Side-chain recognition between a helical minibinder and phosphoheptose isomerase

The starting design was a minibinder of 63 residues that laid two helices against a largely helical surface of phosphoheptose isomerase. All structures and changes in binding described here were computed, and none was measured in the laboratory.

Target sequence: MVDAHIEAVNGFFMQNATQLEALALTVSKAINNGNKVLLCGNGGSASDAQHIAAEFVGRFVNNRRALASIALTTDTSILTAVGNDYGYDEVFSRQVEGLGKTGDVLIAISTSGNSANIIKAVASAKQLGIQTVSLTGKKGGTLHGLCDYNFCVEYPTTAHIQECHITFLHMLCALVEENLGF

Starting design: STLRERLARAFRRIIEKIHNDYREGRAEARREGTEEAFREFERDARMLGRLTRLLELLIRELQ

Predicted complex (target, then binder):
């Protein structure tokens, strides 16, 4: 079990290392240009989104300036109003439309790759000139391949996928901090 | 730096974060001082330890 876990995580990072480095550069440039990182996800991935936004705005390891990021998973007034008035499929896309701007980066997390509210958020982001990133699992679903950057943990177990996703996002934070001189 | 070196450094920074979380959790449990608080800390600490071991093995694979 531990060995299979290590092999899956190592395979994912080795297979995607170049793309992860490219994404880190894109995020670093976006932040320096006054843009921000938006994150969305459902269930445990909503917690991951919120966690990572805090790593950017607060800190990851070392004290440094706040880096612009917002998780779209935390404002219960927005989630309930949009969910009630427009449907739960719209809860992230509506926030992308209201809070996003050209040059931002959206990190869209869906372990199945088939979450409608995540797919719709990506669609809205693309129309606004927001750079898009998918974090998926299993076989990637509909979402994999639709974004500017696409990362799929090709493994069937949701919990394992989510562990890889949070590690990937921490790696992204670390690489962005390094790019920015922190 | 090579890409492998950059990834290894990033993994090491995650380990540093885990060590900080461990120290903060221990300090919080000591301030609260209840058996429940220490039990919660011990559970969290075991999870952090397993993650650290995983990251250390990934770093070795990069080297």
């Amino acid at each position: 079990m531990v060995d299979a876990h290590i092999e899956a995580v190592n395979g994912f990072f080795m297979q995607n290392a170049t793309q992860l480095e490219a994404l880190a550069l894109t995020v670093s440039k976006a932040i320096n240009n006054g843009n921000k990182v938006l994150l969305c996800g459902n269930g445990g991935s909503a917690s991951d989104a919120q966690h990572i936004a805090a790593e950017f705005v607060g800190r990851f390891v070392n004290n440094r300036r706040a880096l612009a990021s917002i998780a779209l998973t935390t404002d219960t007034s927005i989630l309930t109003a949009v969910g009630n008035d427009y449907g739960y499929d719209e809860v992230f896309s509506r926030q992308v439309e209201g809070l996003g701007k050209t040059g931002d980066v959206l990190i869209a997390i869906s372990t199945s790759g088939n979450s409608a509210n995540i797919i719709k958020a990506v669609a809205s982001a693309k129309q606004l000139g927001i750079q898009t990133v998918s974090l998926t699992g299993k076989k990637g679903g509909t979402l994999h391949g639709l974004c500017d950057y696409n990362f799929c943990v090709e493994y069937p177990t949701t919990a394992h996928i989510q562990e890889c996703h949070i590690t990937f996002l921490h790696m992204l934070c670390a690489l962005v901090e390094e790019n920015l001189g922190f | 730096s090579t890409l492998r070196e950059r990834l290894a450094r990033a993994f090491r920074r995650i380990i540093e974060k885990i060590h900080n979380d461990y120290r903060e959790g221990r300090a919080e449990a000591r301030r609260e001082g209840t058996e429940e608080a220490f039990r919660e800390f011990e559970r969290d600490a075991r999870m952090l330890g397993r993650l650290t071991r995983l990251l250390e093995l990934l770093i070795r694979e990069l080297q």

The binder's first helix supplied most of the interface. Its Leu3, Leu7, Ala10, Phe11 and Ile14 formed a nonpolar stripe, much of it gathered around target Met171. Alongside ran Arg6, Arg9, Arg13 and Lys17, all paired with target glutamates, while binder Glu16 and Glu24 reached target Val61 and Arg59, respectively. On the second helix, Leu54, Leu57, Leu58, Glu61 and Leu62 covered a patch made of target Ile6, Val9, Asn10 and Met14. Each round altered the best design so far, the incumbent, and was judged against it.

Round 1 tried Arg6→Val, near the beginning of the first helix, and gave a large predicted loss. The arginine had formed salt bridges with target Glu21 and Glu178, hydrogen-bonded to Asn179 and rested against Leu175. With valine, the binder could not be placed reliably. A short, branched hydrocarbon can replace none of those polar interactions, which probably accounted for the loss.

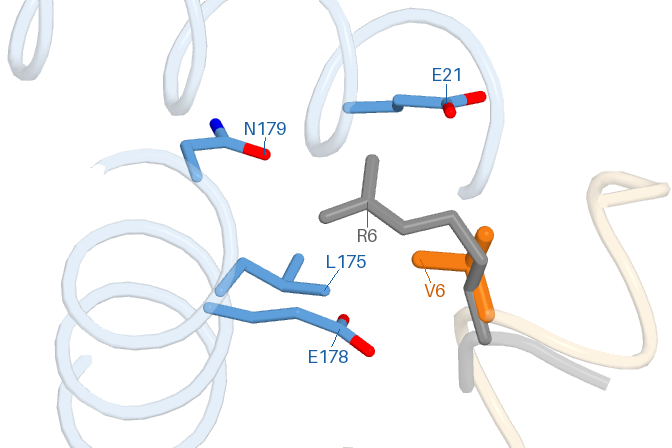
Arg6→Val is shown with the old side chain in gray, the new one in orange, and target Glu21, Leu175, Glu178 and Asn179 in blue. Each close-up shows one of several predicted models, with close polar atoms joined by dashes; some don't hold up in repeat predictions, and the text doesn't count them.

In round 2, Leu3→His sharply decreased predicted affinity. The leucine, at the tip of the same helix, had lain against target Ala17, Thr18 and Glu21. The variant had no dependable pose from which to read new contacts, but a flat, polar imidazole was plausibly a poor substitute for aliphatic packing.

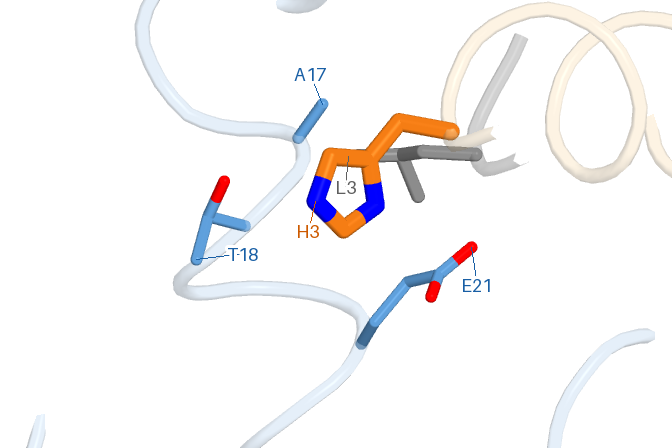
Leu3→His is shown beside target Ala17, Thr18 and Glu21.

With Arg6→Trp in round 3, the modelled interface deteriorated severely. Again no trustworthy binding arrangement emerged. Tryptophan offers ample nonpolar surface, but no positive charge for target Glu21 and Glu178. Taken with the valine result, this suggested that hydrophobicity, in a small or a large side chain, could not stand in for arginine's polar network.

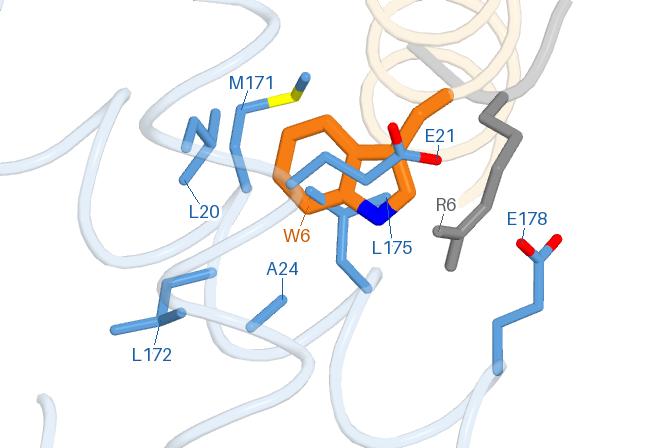
Arg6→Trp is laid onto the earlier design's pose, among target residues including Leu20, Glu21, Leu175 and Glu178.

Round 4 introduced Phe11→Trp, which was predicted to be strongly deleterious. Like the phenylalanine, the tryptophan sat in the nonpolar stripe against target Phe13 and Met171, but on the second helix binder Leu57 lost contact with target Ile6. The larger ring thus found no new partner, and it may have disturbed the seating of the neighbouring helix.

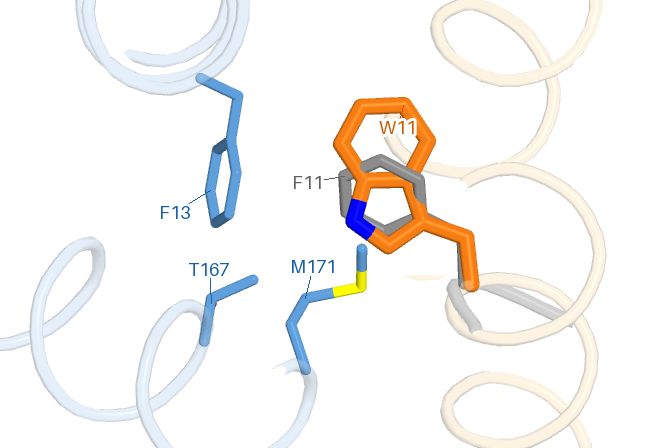
Phe11→Trp is shown with target Phe13, Thr167 and Met171.

Arg9→Thr, in round 5, produced a predicted loss. The arginine had reached from the first helix to form a salt bridge with target Glu178, whereas threonine made no lasting contact. Binder Leu54 picked up packing against target Val9, apparently too little to make up for the ion pair.

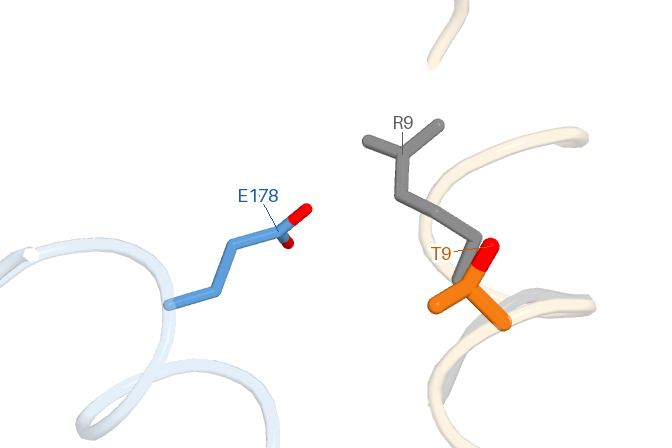
Arg9→Thr is shown opposite target Glu178.

Round 6 made the change Ile14→Trp, and predicted affinity fell steeply. The isoleucine had occupied the place where Phe60, on a target loop, met His170 and Met171 of a target helix. The variant's position on the target was uncertain. A reasonable inference was that this junction could not accommodate a rigid double ring.

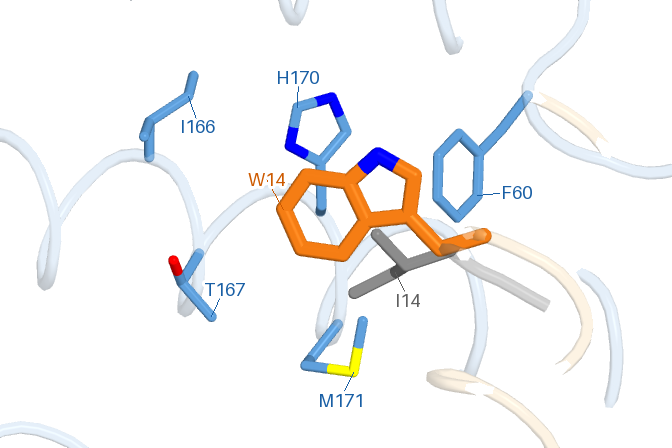
Ile14→Trp is shown among target Phe60, Ile166, Thr167, His170 and Met171.

In round 7, Arg9→Ser was predicted to be deleterious. The salt bridge to target Glu178 disappeared, and serine found no consistent partner. A hydroxyl can hydrogen-bond to a carboxylate, but here, as with threonine, it was probably held too close to the binder's backbone to reach one.

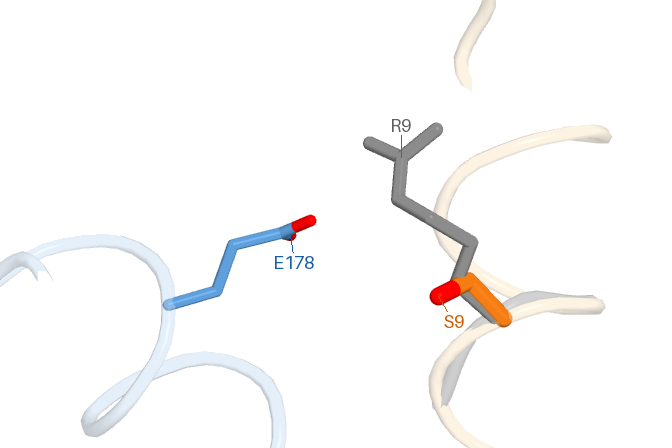
Arg9→Ser is shown with target Glu178.

Round 8 tested Arg9→Gln, and the modelled interface deteriorated. Although longer than serine or threonine, glutamine also failed to engage target Glu178, and binder Ala10 lost its contact with target Leu175. The three neutral replacements together implied that polarity alone was insufficient, and that arginine's charge and reach were what counted.

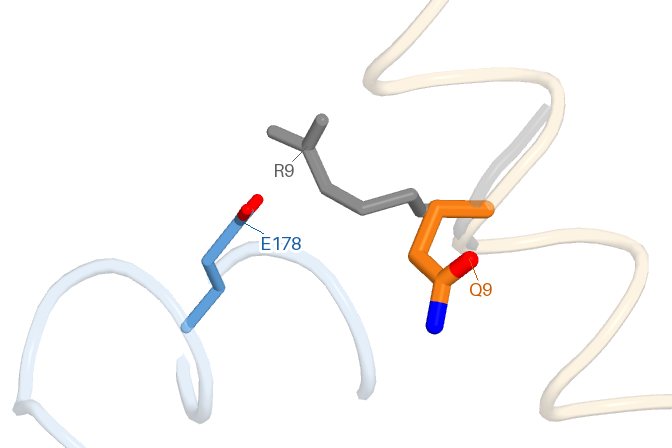
Arg9→Gln is shown next to target Glu178.

The change in round 9, Ile14→Phe, was predicted to be neutral. The ring kept the contacts with target Phe60 and His170 and exchanged Met171 for Thr167, while binder Arg13 gained packing against target Val61. These shifts seemed to offset one another, and the starting design remained the incumbent.

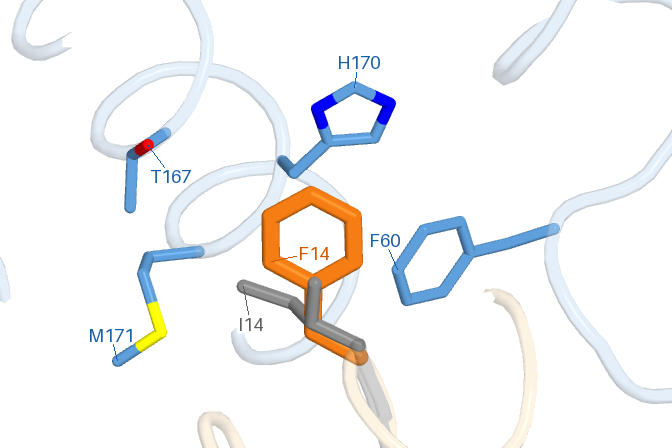
Ile14→Phe is shown with target Phe60, Thr167, His170 and Met171.

Ile14→Met followed in round 10 and decreased predicted affinity. Methionine retained all of isoleucine's partners and added target Thr167, though binder Lys17 ceased to pack against target Glu55. The contacts did not readily explain the result. The cost of ordering a flexible side chain may have contributed.

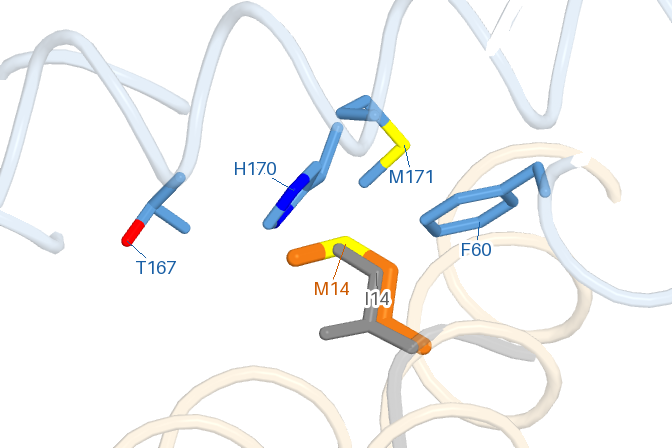
Ile14→Met is shown amid target Phe60, Thr167, His170 and Met171.

Round 11 tried Phe11→Ala and gave a predicted gain. Where the ring had pressed against target Phe13 and Met171, alanine only grazed Met171, but the surrounding contacts rearranged. Binder Leu58 moved from target Val9 to Phe13, binder Leu7 took over from Ala10 in contacting target Leu175, and binder Arg50 formed a salt bridge with target Glu163. Alanine, phenylalanine and tryptophan thus ranked from best to worst in order of increasing size, suggesting that bulk here hindered the second helix from settling onto the target. The Ala11 variant became the incumbent.

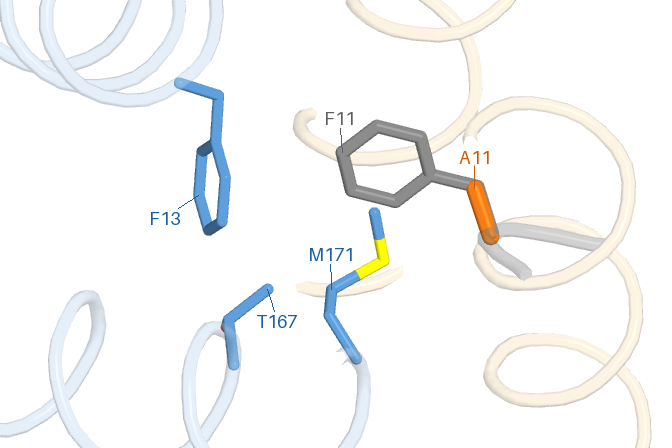
Phe11→Ala is shown with target Phe13, Thr167 and Met171.

In round 12, Arg6→Glu brought a large predicted loss. In the incumbent, the arginine held its original contacts and also hydrogen-bonded to the backbone of target Leu175. The glutamate variant adopted no convincing pose. Reversing the charge would be expected to turn attraction to target Glu21 and Glu178 into repulsion, although the uncharged replacements had indicated that removing the arginine was damaging in itself.

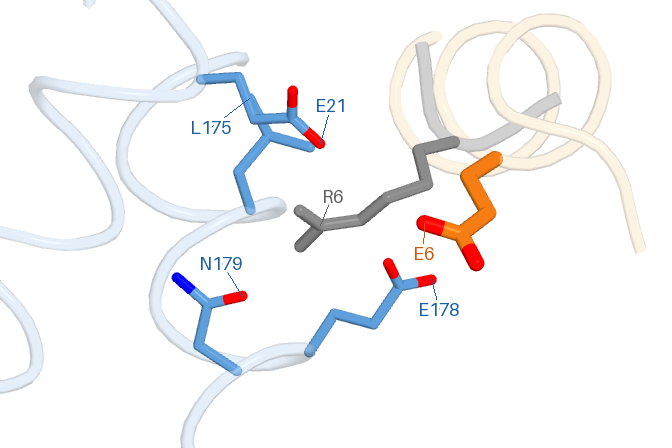
Arg6→Glu is laid onto the earlier design's pose, beside target Glu21, Leu175, Glu178 and Asn179.

Ala10→Ile, in round 13, left predicted affinity about the same. The alanine had touched only target Met171, and isoleucine extended this first-helix contact to Ala174, Leu175 and Glu178. Binder Arg13 gained a salt bridge with target Glu178, and binder Ile14 and Leu51 met target Ala174 and Thr167, respectively. However, binder Lys17 lost its salt bridge with target Glu55, which may have cancelled the benefit. The change was not carried forward.

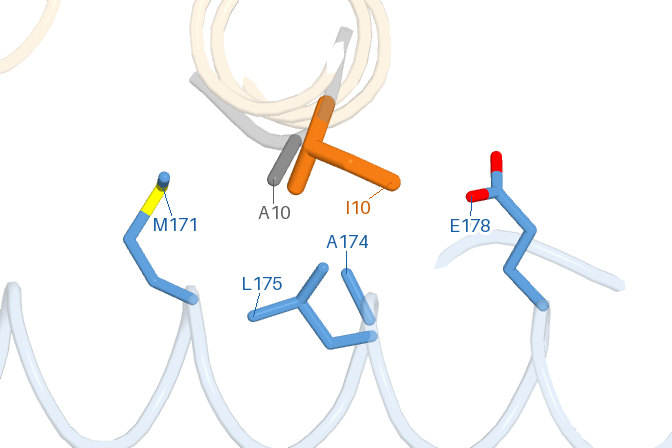
Ala10→Ile is shown against target Met171, Ala174, Leu175 and Glu178.

Round 14 introduced Ile18→Tyr, and the modelled interface improved. One helical turn beyond binder position 14, the isoleucine had made no persistent contact with the target. Tyrosine both packed against target His170 and hydrogen-bonded to it. A long aromatic side chain with a hydroxyl suits an imidazole, which offers a flat face and polar nitrogens, and this pairing was the likely source of the gain. Tyr18 joined Ala11 in the incumbent.

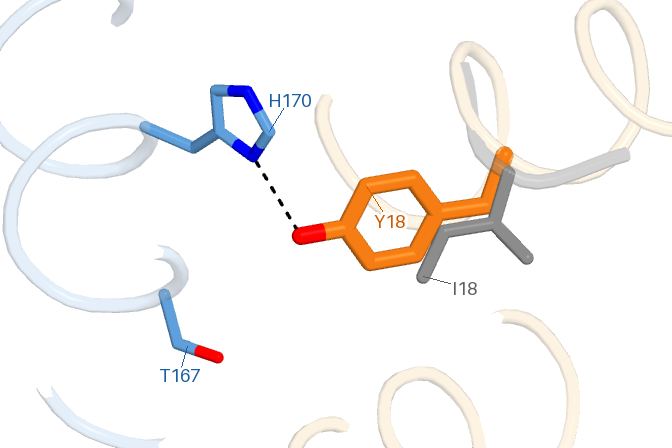
Ile18→Tyr is shown with target Thr167 and His170.

In round 15, Glu61→Arg, near the end of the second helix, was predicted to be neutral. The glutamate, which by then lay against target Met14, gave way to an arginine paired with target Glu7, and binder Leu58 gained contact with target Asn10. A salt bridge at the rim of an interface competes with water, so this one may have been worth no more than the packing it replaced. The incumbent kept Glu61.

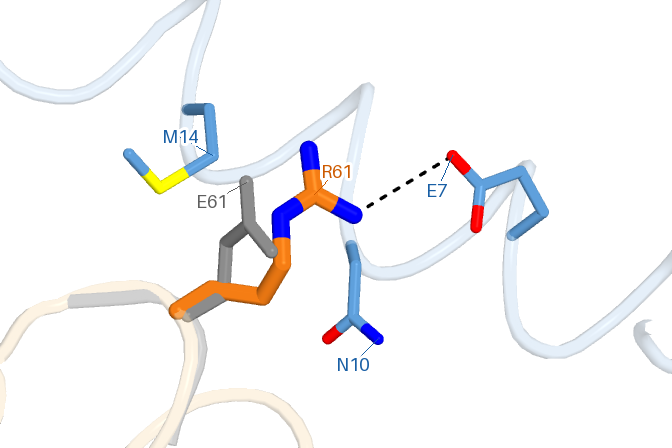
Glu61→Arg is shown near target Glu7, Asn10 and Met14.

Round 16 tested Ile14→Ala, and predicted affinity increased. Isoleucine had packed against target Phe60, His170 and Met171, whereas alanine merely brushed the first two. Binder Ala11 now rested on target Met171, and binder Arg13 on target Phe60 and Ala174, although binder Leu54 lost contact with target Val9. The small residue, which also favours helix formation, may have let its neighbours fit more closely. Size alone could not explain this position, since phenylalanine had been tolerated and methionine had not, and only alanine was tested alongside Ala11 and Tyr18. The change was kept.

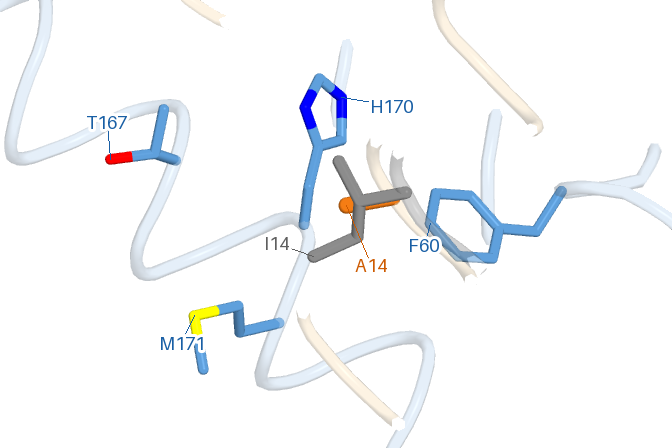
Ile14→Ala is shown with target Phe60, Thr167, His170 and Met171.

The best design overall carried Phe11→Ala + Ile14→Ala + Ile18→Tyr. Its interface was modelled with confidence and represented a large predicted gain over the start.

Final design: STLRERLARAARRAIEKYHNDYREGRAEARREGTEEAFREFERDARMLGRLTRLLELLIRELQ

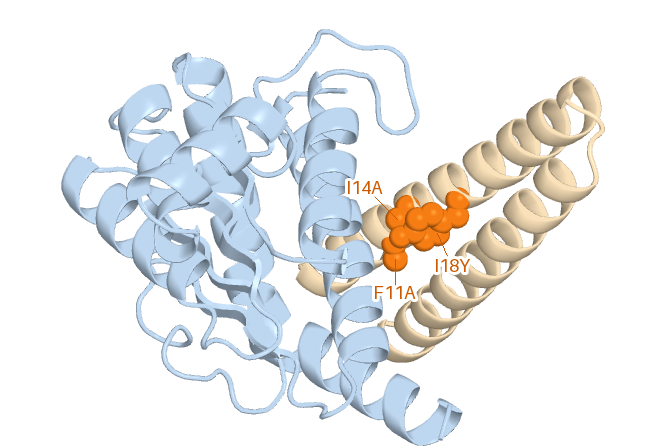
The whole final complex is shown with the target in pale blue, the binder in pale orange, and the side chains that differ from the start as orange spheres.

Against this target, the predictions favoured a first helix with long, positively charged side chains facing the glutamates. Binder Arg6, bridging target Glu21 and Glu178, tolerated none of the replacements tried, and Arg9 outperformed each neutral polar substitute. Binder Arg13 and Lys17 continued the pattern at target Glu177 and Glu55, though neither was varied. Leucine was strongly preferred to histidine at binder position 3, and tyrosine at position 18 supplied a ring and a hydrogen bond for target His170. In the final model, the second helix contributed leucines against target Ile6, Phe13, Met14 and Thr167, with binder Arg50 paired to target Glu163.

At binder positions 11 and 14, facing the surface around target Met171 and His170, the predictions favoured alanine, apparently because it let the surrounding residues engage. They disfavoured tryptophan at either position, methionine at 14, and the removal of positive charge at 6 or 9. Isoleucine at 10 and arginine at 61 were tolerated, but their new contacts brought no net predicted gain.